Biochemist: Our target is large ribosomal subunit protein uL22 from Rhodospirillum centenum, and the binder is a nanobody.

Target sequence: MGKPAAERRLSENEAQAFARLIRSSPRKLNLVAQLIRGKAAGEALALLTFSKRRVAGEVKKVLQSAIANAENNHQLDVDRLYVSHATVGRALVMKRFHARARGRGARVEKWFSNLTVVVRERADEPVQEAAE

Starting nanobody: EVQLVESGGGVVQPGGSLRLSCAASGFTRIIYFQYWYRQAAGIERELIASIFGRSYKAYVKSVKGRFTISRDNSENTMYLQMNSLRAEDTGLYYCATVQVNGESFDTIEHWGQGTLVTVSS

Co-folded model of the target and the binder:
């Protein structure tokens, strides 16, 4: 699984960031990504910052990058941003021999995953396109 | 280059109050990822408060209701108002900010040198 699925089209009020080869299984990474889906950007950052899960720091970095992209390249209001997508994909599995494991099977698997985070500015207008 | 300078630490009795300041300079963008951390002797640095944008504030449970983070954008200064201080609040307090490189989207953390808070009777 070398590349993520075809990138969806972003609207003018969206910005994204992507990280490849995060050292975590897709399942473990997705548990953290689920916490932030649909949340306001500030709330998502707080959840990740106070999370005890190992991979939360990696997810936080990607979210911060998406927010910075939103502000720097799309001039979106960061106080109005929310996480519209947080998508995890399988990247790579490395099979390693665990040296010096006495009396036990020595094969271990190292999982790598990809993460895409999209943030979207809430519209002030009464009509917002919801289709994706 | 970015510089963060903490101030306002000192010695205070239990139940007392202190207000910490974090003056920031050298930023080319509006600062919107800012944090307070503390470190007691022999313990890993602990995040205690965060502020995002103009209004979103979050706290660890041990300080919620007692500490207030705020920011004065006209002076590029972040504050931590600490009330009802306890002996376990003793430690070195750091401010931190996160800046994202607009070209590479890599994150860069900036840290102050810390200001010491001692709560003792």
């Amino acid at each position: 699984m070398g590349k993520p699925a075809a990138e969806r089209r972003l609207s003018e009020n969206e910005a994204q960031a992507f990280a490849r080869l995060i050292r975590s299984s897709p399942r473990k990474l997705n548990l953290v990504a689920q916490l932030i889906r649909g949340k306001a950007a500030g709330e998502a950052l707080a959840l990740l910052t106070f999370s005890k899960r190992r991979v939360a720091g990696e997810v936080k970095k990607v979210l911060q990058s998406a927010i910075a992209n939103a502000e720097n390249n799309h001039q979106l209001d960061v106080d109005r941003l929310y996480v519209s997508h947080a998508t995890v994909g399988r990247a790579l599995v490395m099979k390693r021999f665990h040296a010096r494991a006495r009396g036990r099977g020595a094969r271990v698997e190292k999982w790598f995953s990809n993460l895409t985070v999209v943030v979207r500015e809430r519209a002030d207008e009464p009509v917002q396109e919801a289709a994706e | 280059e970015v510089q963060l300078v903490e101030s306002g630490g000192g010695v205070v009795q239990p139940g007392g109050s202190l207000r910490l300041s974090c003056a920031a300079s050298g930023f080319t963008r509006i600062i919107y990822f800012q944090y307070w951390y503390r470190q007691a002797a022999g313990i890993e640095r602990e995040l205690i408060a965060s502020i995002f944008g103009r209004s979103y504030k979050a706290y660890v449970k041990s300080v919620k209701g007692r500490f207030t983070i705020s920011r004065d954008n006209s002076e590029n200064t972040m504050y931590l108002q600490m009330n009802s201080l306890r002996a376990e609040d003793t430690g070195l307090y750091y401010c931190a900010t996160v800046q994202v490189n607009g070209e590479s989207f890599d994150t860069i953390e900036h840290w102050g040198q810390g200001t010491l808070v001692t709560v003792s009777s």

Where do they meet?

Structural biologist: Mostly on the target's helices, where nonpolar Leu45, Phe50, Ile67 and Val78 lie among polar residues such as Gln64, Glu71 and Asn72. All structures and outcomes here are computed predictions, with no measured affinities behind them. Numbering runs sequentially along each chain and follows no antibody scheme.

Biochemist: What does Tyr56Phe in CDR2 do?

Structural biologist: The mutant ranks about level with the start, which remains the working design. Tyrosine rests against the target's Gly42 and Glu43; phenylalanine keeps Gly42 and trades Glu43 for Asp79 and Gln128. The hydroxyl seems dispensable.

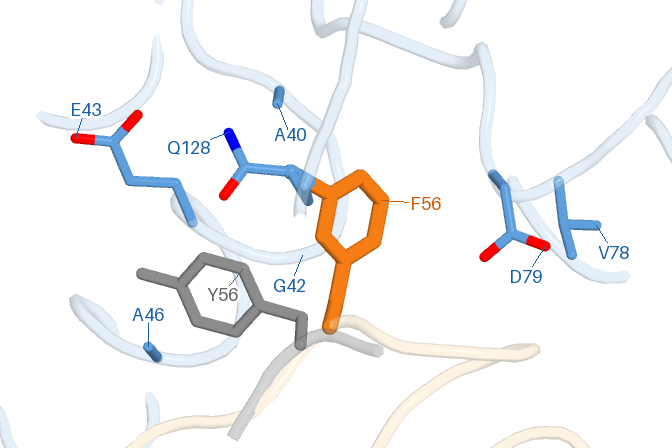
Tyr56Phe, with the old side chain gray, the new one orange, and target residues including Gly42, Glu43 and Asp79 blue. These views use one predicted model apiece and draw its polar contacts as dashes; the text follows the consensus of the predictions, so the two can differ.

Biochemist: And Tyr32Met, in CDR1?

Structural biologist: The ranking hardly moves, so tyrosine stays. Methionine gives up the hydrogen bond to the target's Glu71, but still lies against that residue and also reaches Ala68. New packing may offset the lost bond, though contacts elsewhere change too.

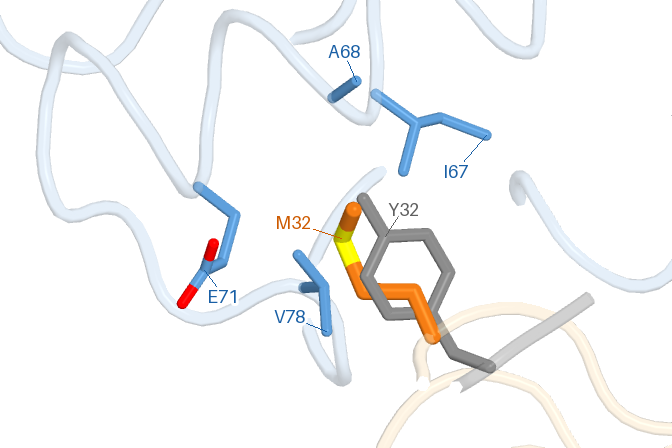
Tyr32Met beside target residues Ile67, Ala68, Glu71 and Val78.

Biochemist: How does Gly102Ala in CDR3 fare?

Structural biologist: It is predicted to bind better and becomes the working design. Glycine grazes the target's Asn72 and Asn73, and alanine only grazes Asn72, so contacts don't explain the gain. Alanine allows fewer backbone conformations, which might steady the loop.

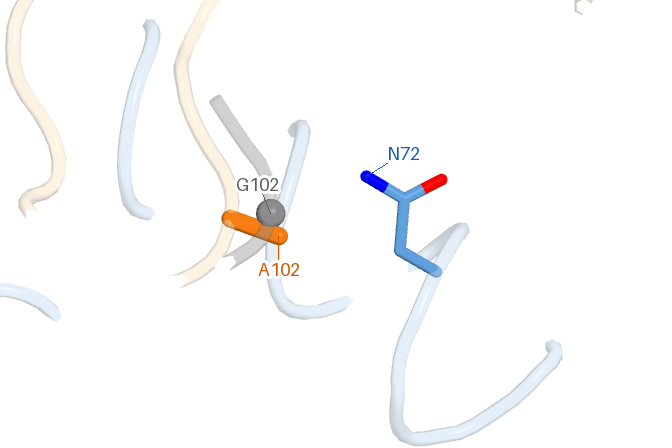
Gly102Ala with the target's Asn72.

Biochemist: What about Ala58Trp in CDR2?

Structural biologist: That mutant ranks far lower and is dropped. Alanine fits against the target's Ala46 and Phe50, whereas with tryptophan the nanobody cannot be placed reliably. The bulky indole probably lacks room, but there is no trustworthy structure to confirm a clash.

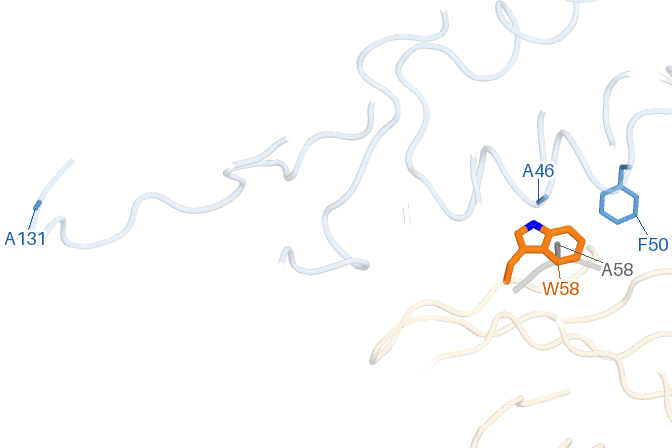
Ala58Trp with target residues Ala46, Phe50 and Ala131.

Biochemist: Staying in CDR2, what happens with Phe52Leu?

Structural biologist: It is inferior by the score, so phenylalanine stays. Both side chains touch the target's Ala41, Gly42, Leu45, Ile67 and Val78, but the smaller leucine may fill this hydrophobic patch less fully. Elsewhere, the binder's Ser55 gains hydrogen bonds to target Asp79, while its Val100 loses contact with target Gln64 and Ser65.

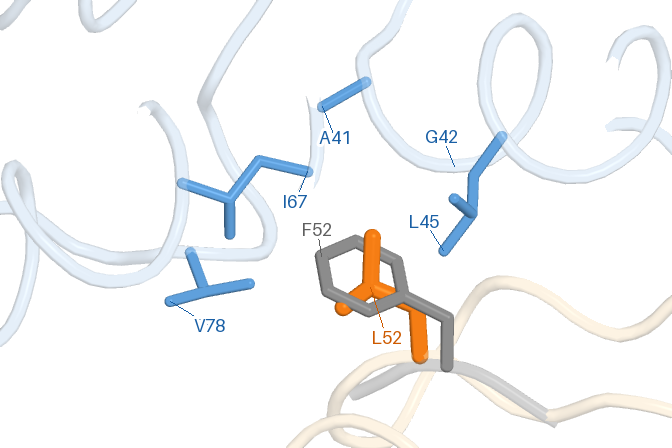
Phe52Leu among target residues Ala41, Gly42, Leu45, Ile67 and Val78.

Biochemist: And Phe105Gly in CDR3?

Structural biologist: This one is predicted to bind worse and is set aside. The ring leans on the target's Ser65, which glycine scarcely reaches. The nanobody also shifts, and its framework Leu47 parts from target Thr49. Glycine may both remove a support and loosen the loop.

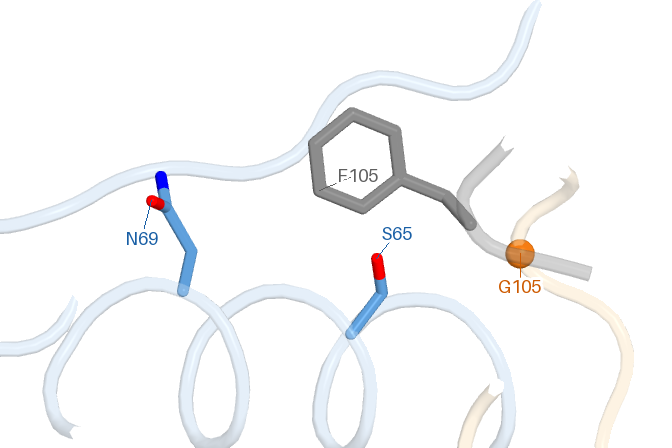
Phe105Gly near the target's Ser65 and Asn69.

Biochemist: How does Tyr32Leu in CDR1 compare?

Structural biologist: It ranks higher, joining Gly102Ala in the working design. In this background, tyrosine contacts the target's Glu71 and Val78; leucine keeps both and adds Ala68, while the binder's Arg29 settles against target Asn72. Methionine also reached Ala68 without benefit, albeit in the starting background, so leucine's compact, branched shape may matter more than that contact alone.

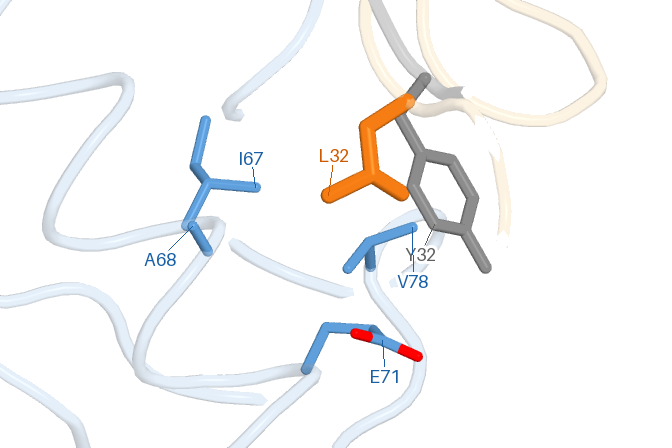
Tyr32Leu with target residues Ile67, Ala68, Glu71 and Val78.

Biochemist: What does Arg29Asn do in the same loop?

Structural biologist: Predicted binding is essentially unchanged, and arginine is retained. It lies against the target's Asn72 and hydrogen-bonds to it, whereas the shorter asparagine only brushes it. New contacts from the binder's Ser55 and Tyr56 to the target's tail, at Glu129 and Ala130, may compensate.

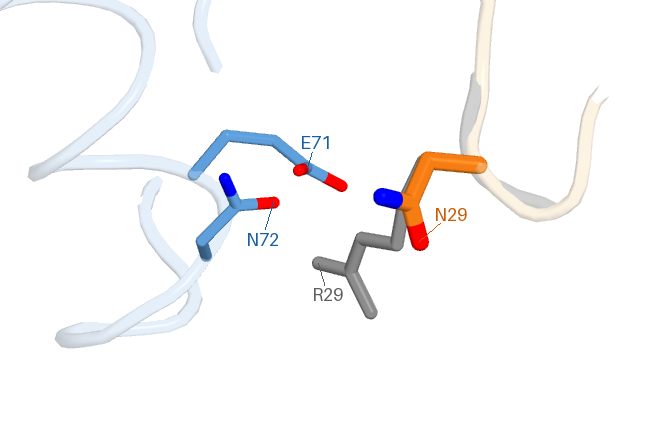
Arg29Asn beside the target's Glu71 and Asn72.

Biochemist: What of Tyr56Phe, now that the binder carries Leu32 and Ala102?

Structural biologist: It roughly ties with the working design and isn't adopted. Phenylalanine preserves tyrosine's contacts with the target's Gly42 and Glu43 and adds Ala46. Either ring appears able to cover this surface.

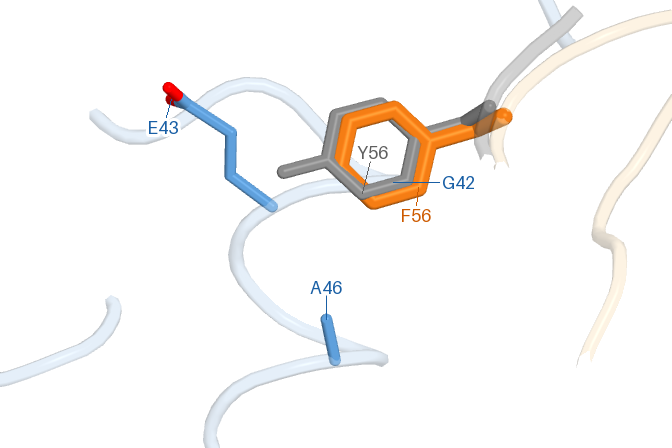
Tyr56Phe with target residues Gly42, Glu43 and Ala46.

Biochemist: And Arg29Ser, back in CDR1?

Structural biologist: The mutant is predicted to bind far worse, so arginine stays. Its hydrogen bond and packing with the target's Asn72 disappear, serine finds no consistent partner, and the nanobody sits differently. Asparagine gave up that bond at no evident cost, so the bond alone can't explain the drop. Perhaps asparagine supports the original placement in a way that serine cannot.

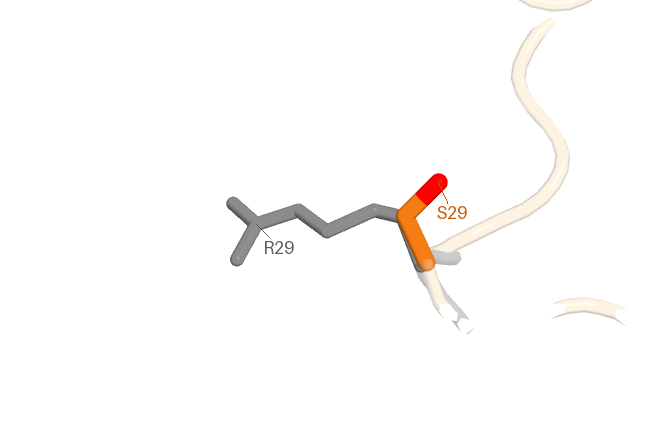
Arg29Ser, with the old binder superimposed on the new pose and no target residue near enough to draw.

Biochemist: How does Phe52Leu behave with the binder's Leu32 present?

Structural biologist: It ranks lower here too and is left out. Of the five target residues under the ring, leucine holds only Ala41 and Ile67. The binder shifts, and its Tyr35 loses a hydrogen bond to target Gln64. Both backgrounds suggest that the broad aromatic ring suits this patch better.

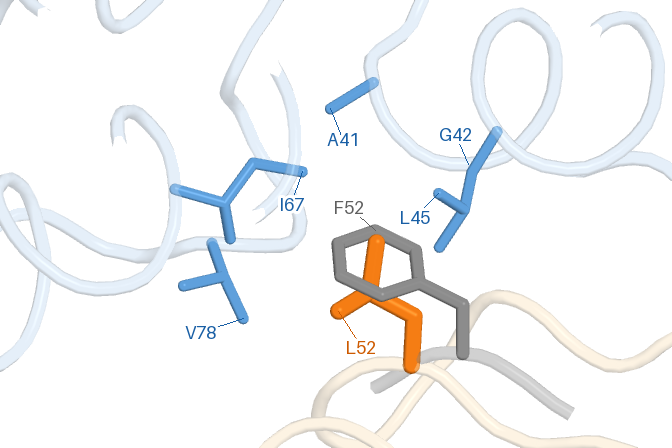
Phe52Leu with the target's Ala41, Gly42, Leu45, Ile67 and Val78.

Biochemist: What about Phe33Ile in CDR1?

Structural biologist: By the score it is far inferior, and it is discarded. Phenylalanine spans the target's Leu45, Gln64 and Ile67, while isoleucine reaches only Leu45. Hydrophobicity alone seems insufficient: a shorter side chain, branched near the backbone, probably cannot bridge the same surface.

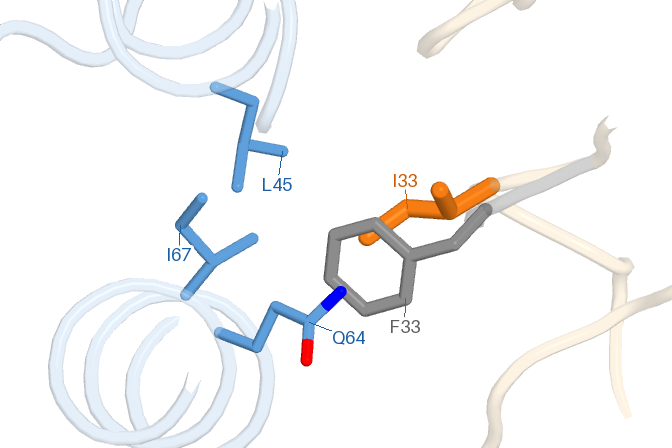
Phe33Ile facing target residues Leu45, Gln64 and Ile67.

Biochemist: And Ile30Arg, also in CDR1?

Structural biologist: That mutant is superior by the score and becomes the working design. Isoleucine hardly meets the target's Glu71, but arginine lies along it and forms a salt bridge. A long, positive side chain reaching the carboxylate plausibly explains the gain. Elsewhere, binder Thr107 gains contact with target Lys61, and binder Ala58 loses target Phe50.

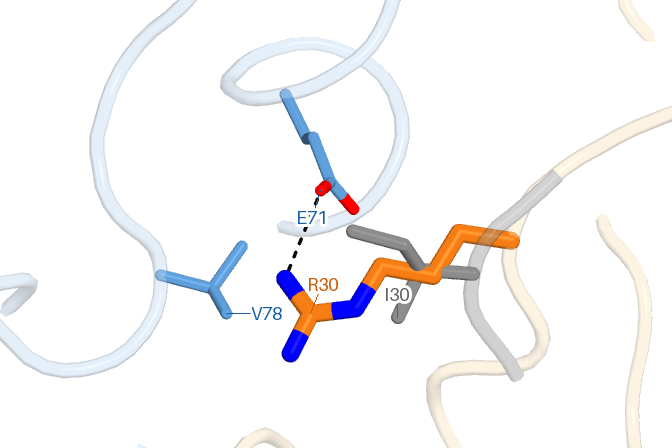
Ile30Arg near the target's Glu71 and Val78.

Biochemist: What happens with Val98Ser in CDR3?

Structural biologist: It ranks lower, so valine is kept. Valine presses against the target's Gln64, which serine merely skims, and the binder's Leu32, Tyr56 and Thr107 also lose some packing. Although glutamine has a polar tip, its methylene groups may be better served by a larger, nonpolar neighbor.

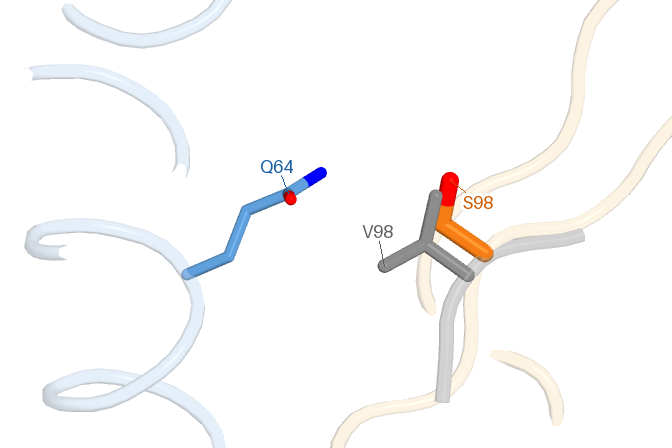
Val98Ser beside the target's Gln64.

Biochemist: And Tyr56Phe with the binder's Arg30 in place?

Structural biologist: Again the two rank about equally, and tyrosine remains. Phenylalanine stays on the target's Gly42 and exchanges Glu43 for Ala40. Across three backgrounds, the hydroxyl makes little difference to predicted binding.

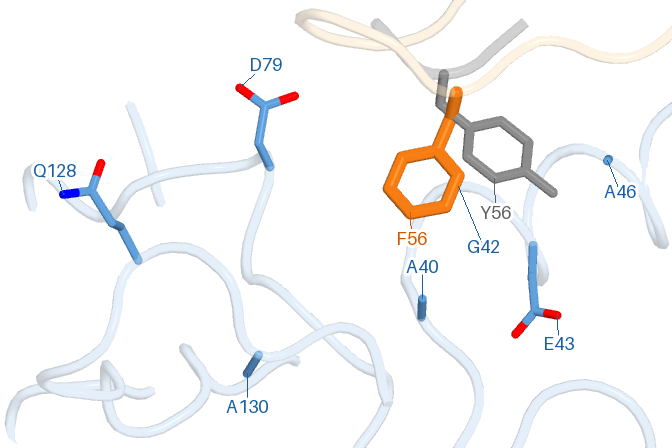
Tyr56Phe with target residues including Ala40, Gly42 and Glu43.

Biochemist: Which design comes out best overall?

Structural biologist: The one combining Ile30Arg, Tyr32Leu and Gly102Ala. It ranks far higher than the start, and its interface is predicted with moderate confidence.

Its sequence: EVQLVESGGGVVQPGGSLRLSCAASGFTRRILFQYWYRQAAGIERELIASIFGRSYKAYVKSVKGRFTISRDNSENTMYLQMNSLRAEDTGLYYCATVQVNAESFDTIEHWGQGTLVTVSS

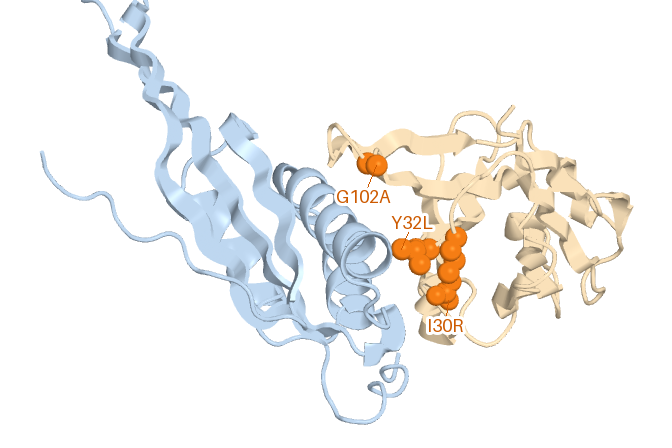
The whole final complex, with the target pale blue, the binder pale orange, and side chains that differ from the start as orange spheres.

Biochemist: So what does this target want from a binder?

Structural biologist: The predictions favor phenylalanines at binder positions 33 and 52, covering the hydrophobic surface around the target's Leu45 and Ile67. Beside the target's Glu71, they favor arginine at binder position 30 for a salt bridge, and leucine at 32, which also reaches target Val78. In CDR3, they prefer Val98 against target Gln64, Phe105 by target Ser65, and alanine over glycine at 102.

The binder's position 56 accepts tyrosine or phenylalanine, and 29 accepts arginine or asparagine. The mutations to avoid most, by predicted binding, are those placing serine at 29, isoleucine at 33 or bulky tryptophan at 58. Trimming the side chains at 52, 98 or 105 also carries a clear predicted cost.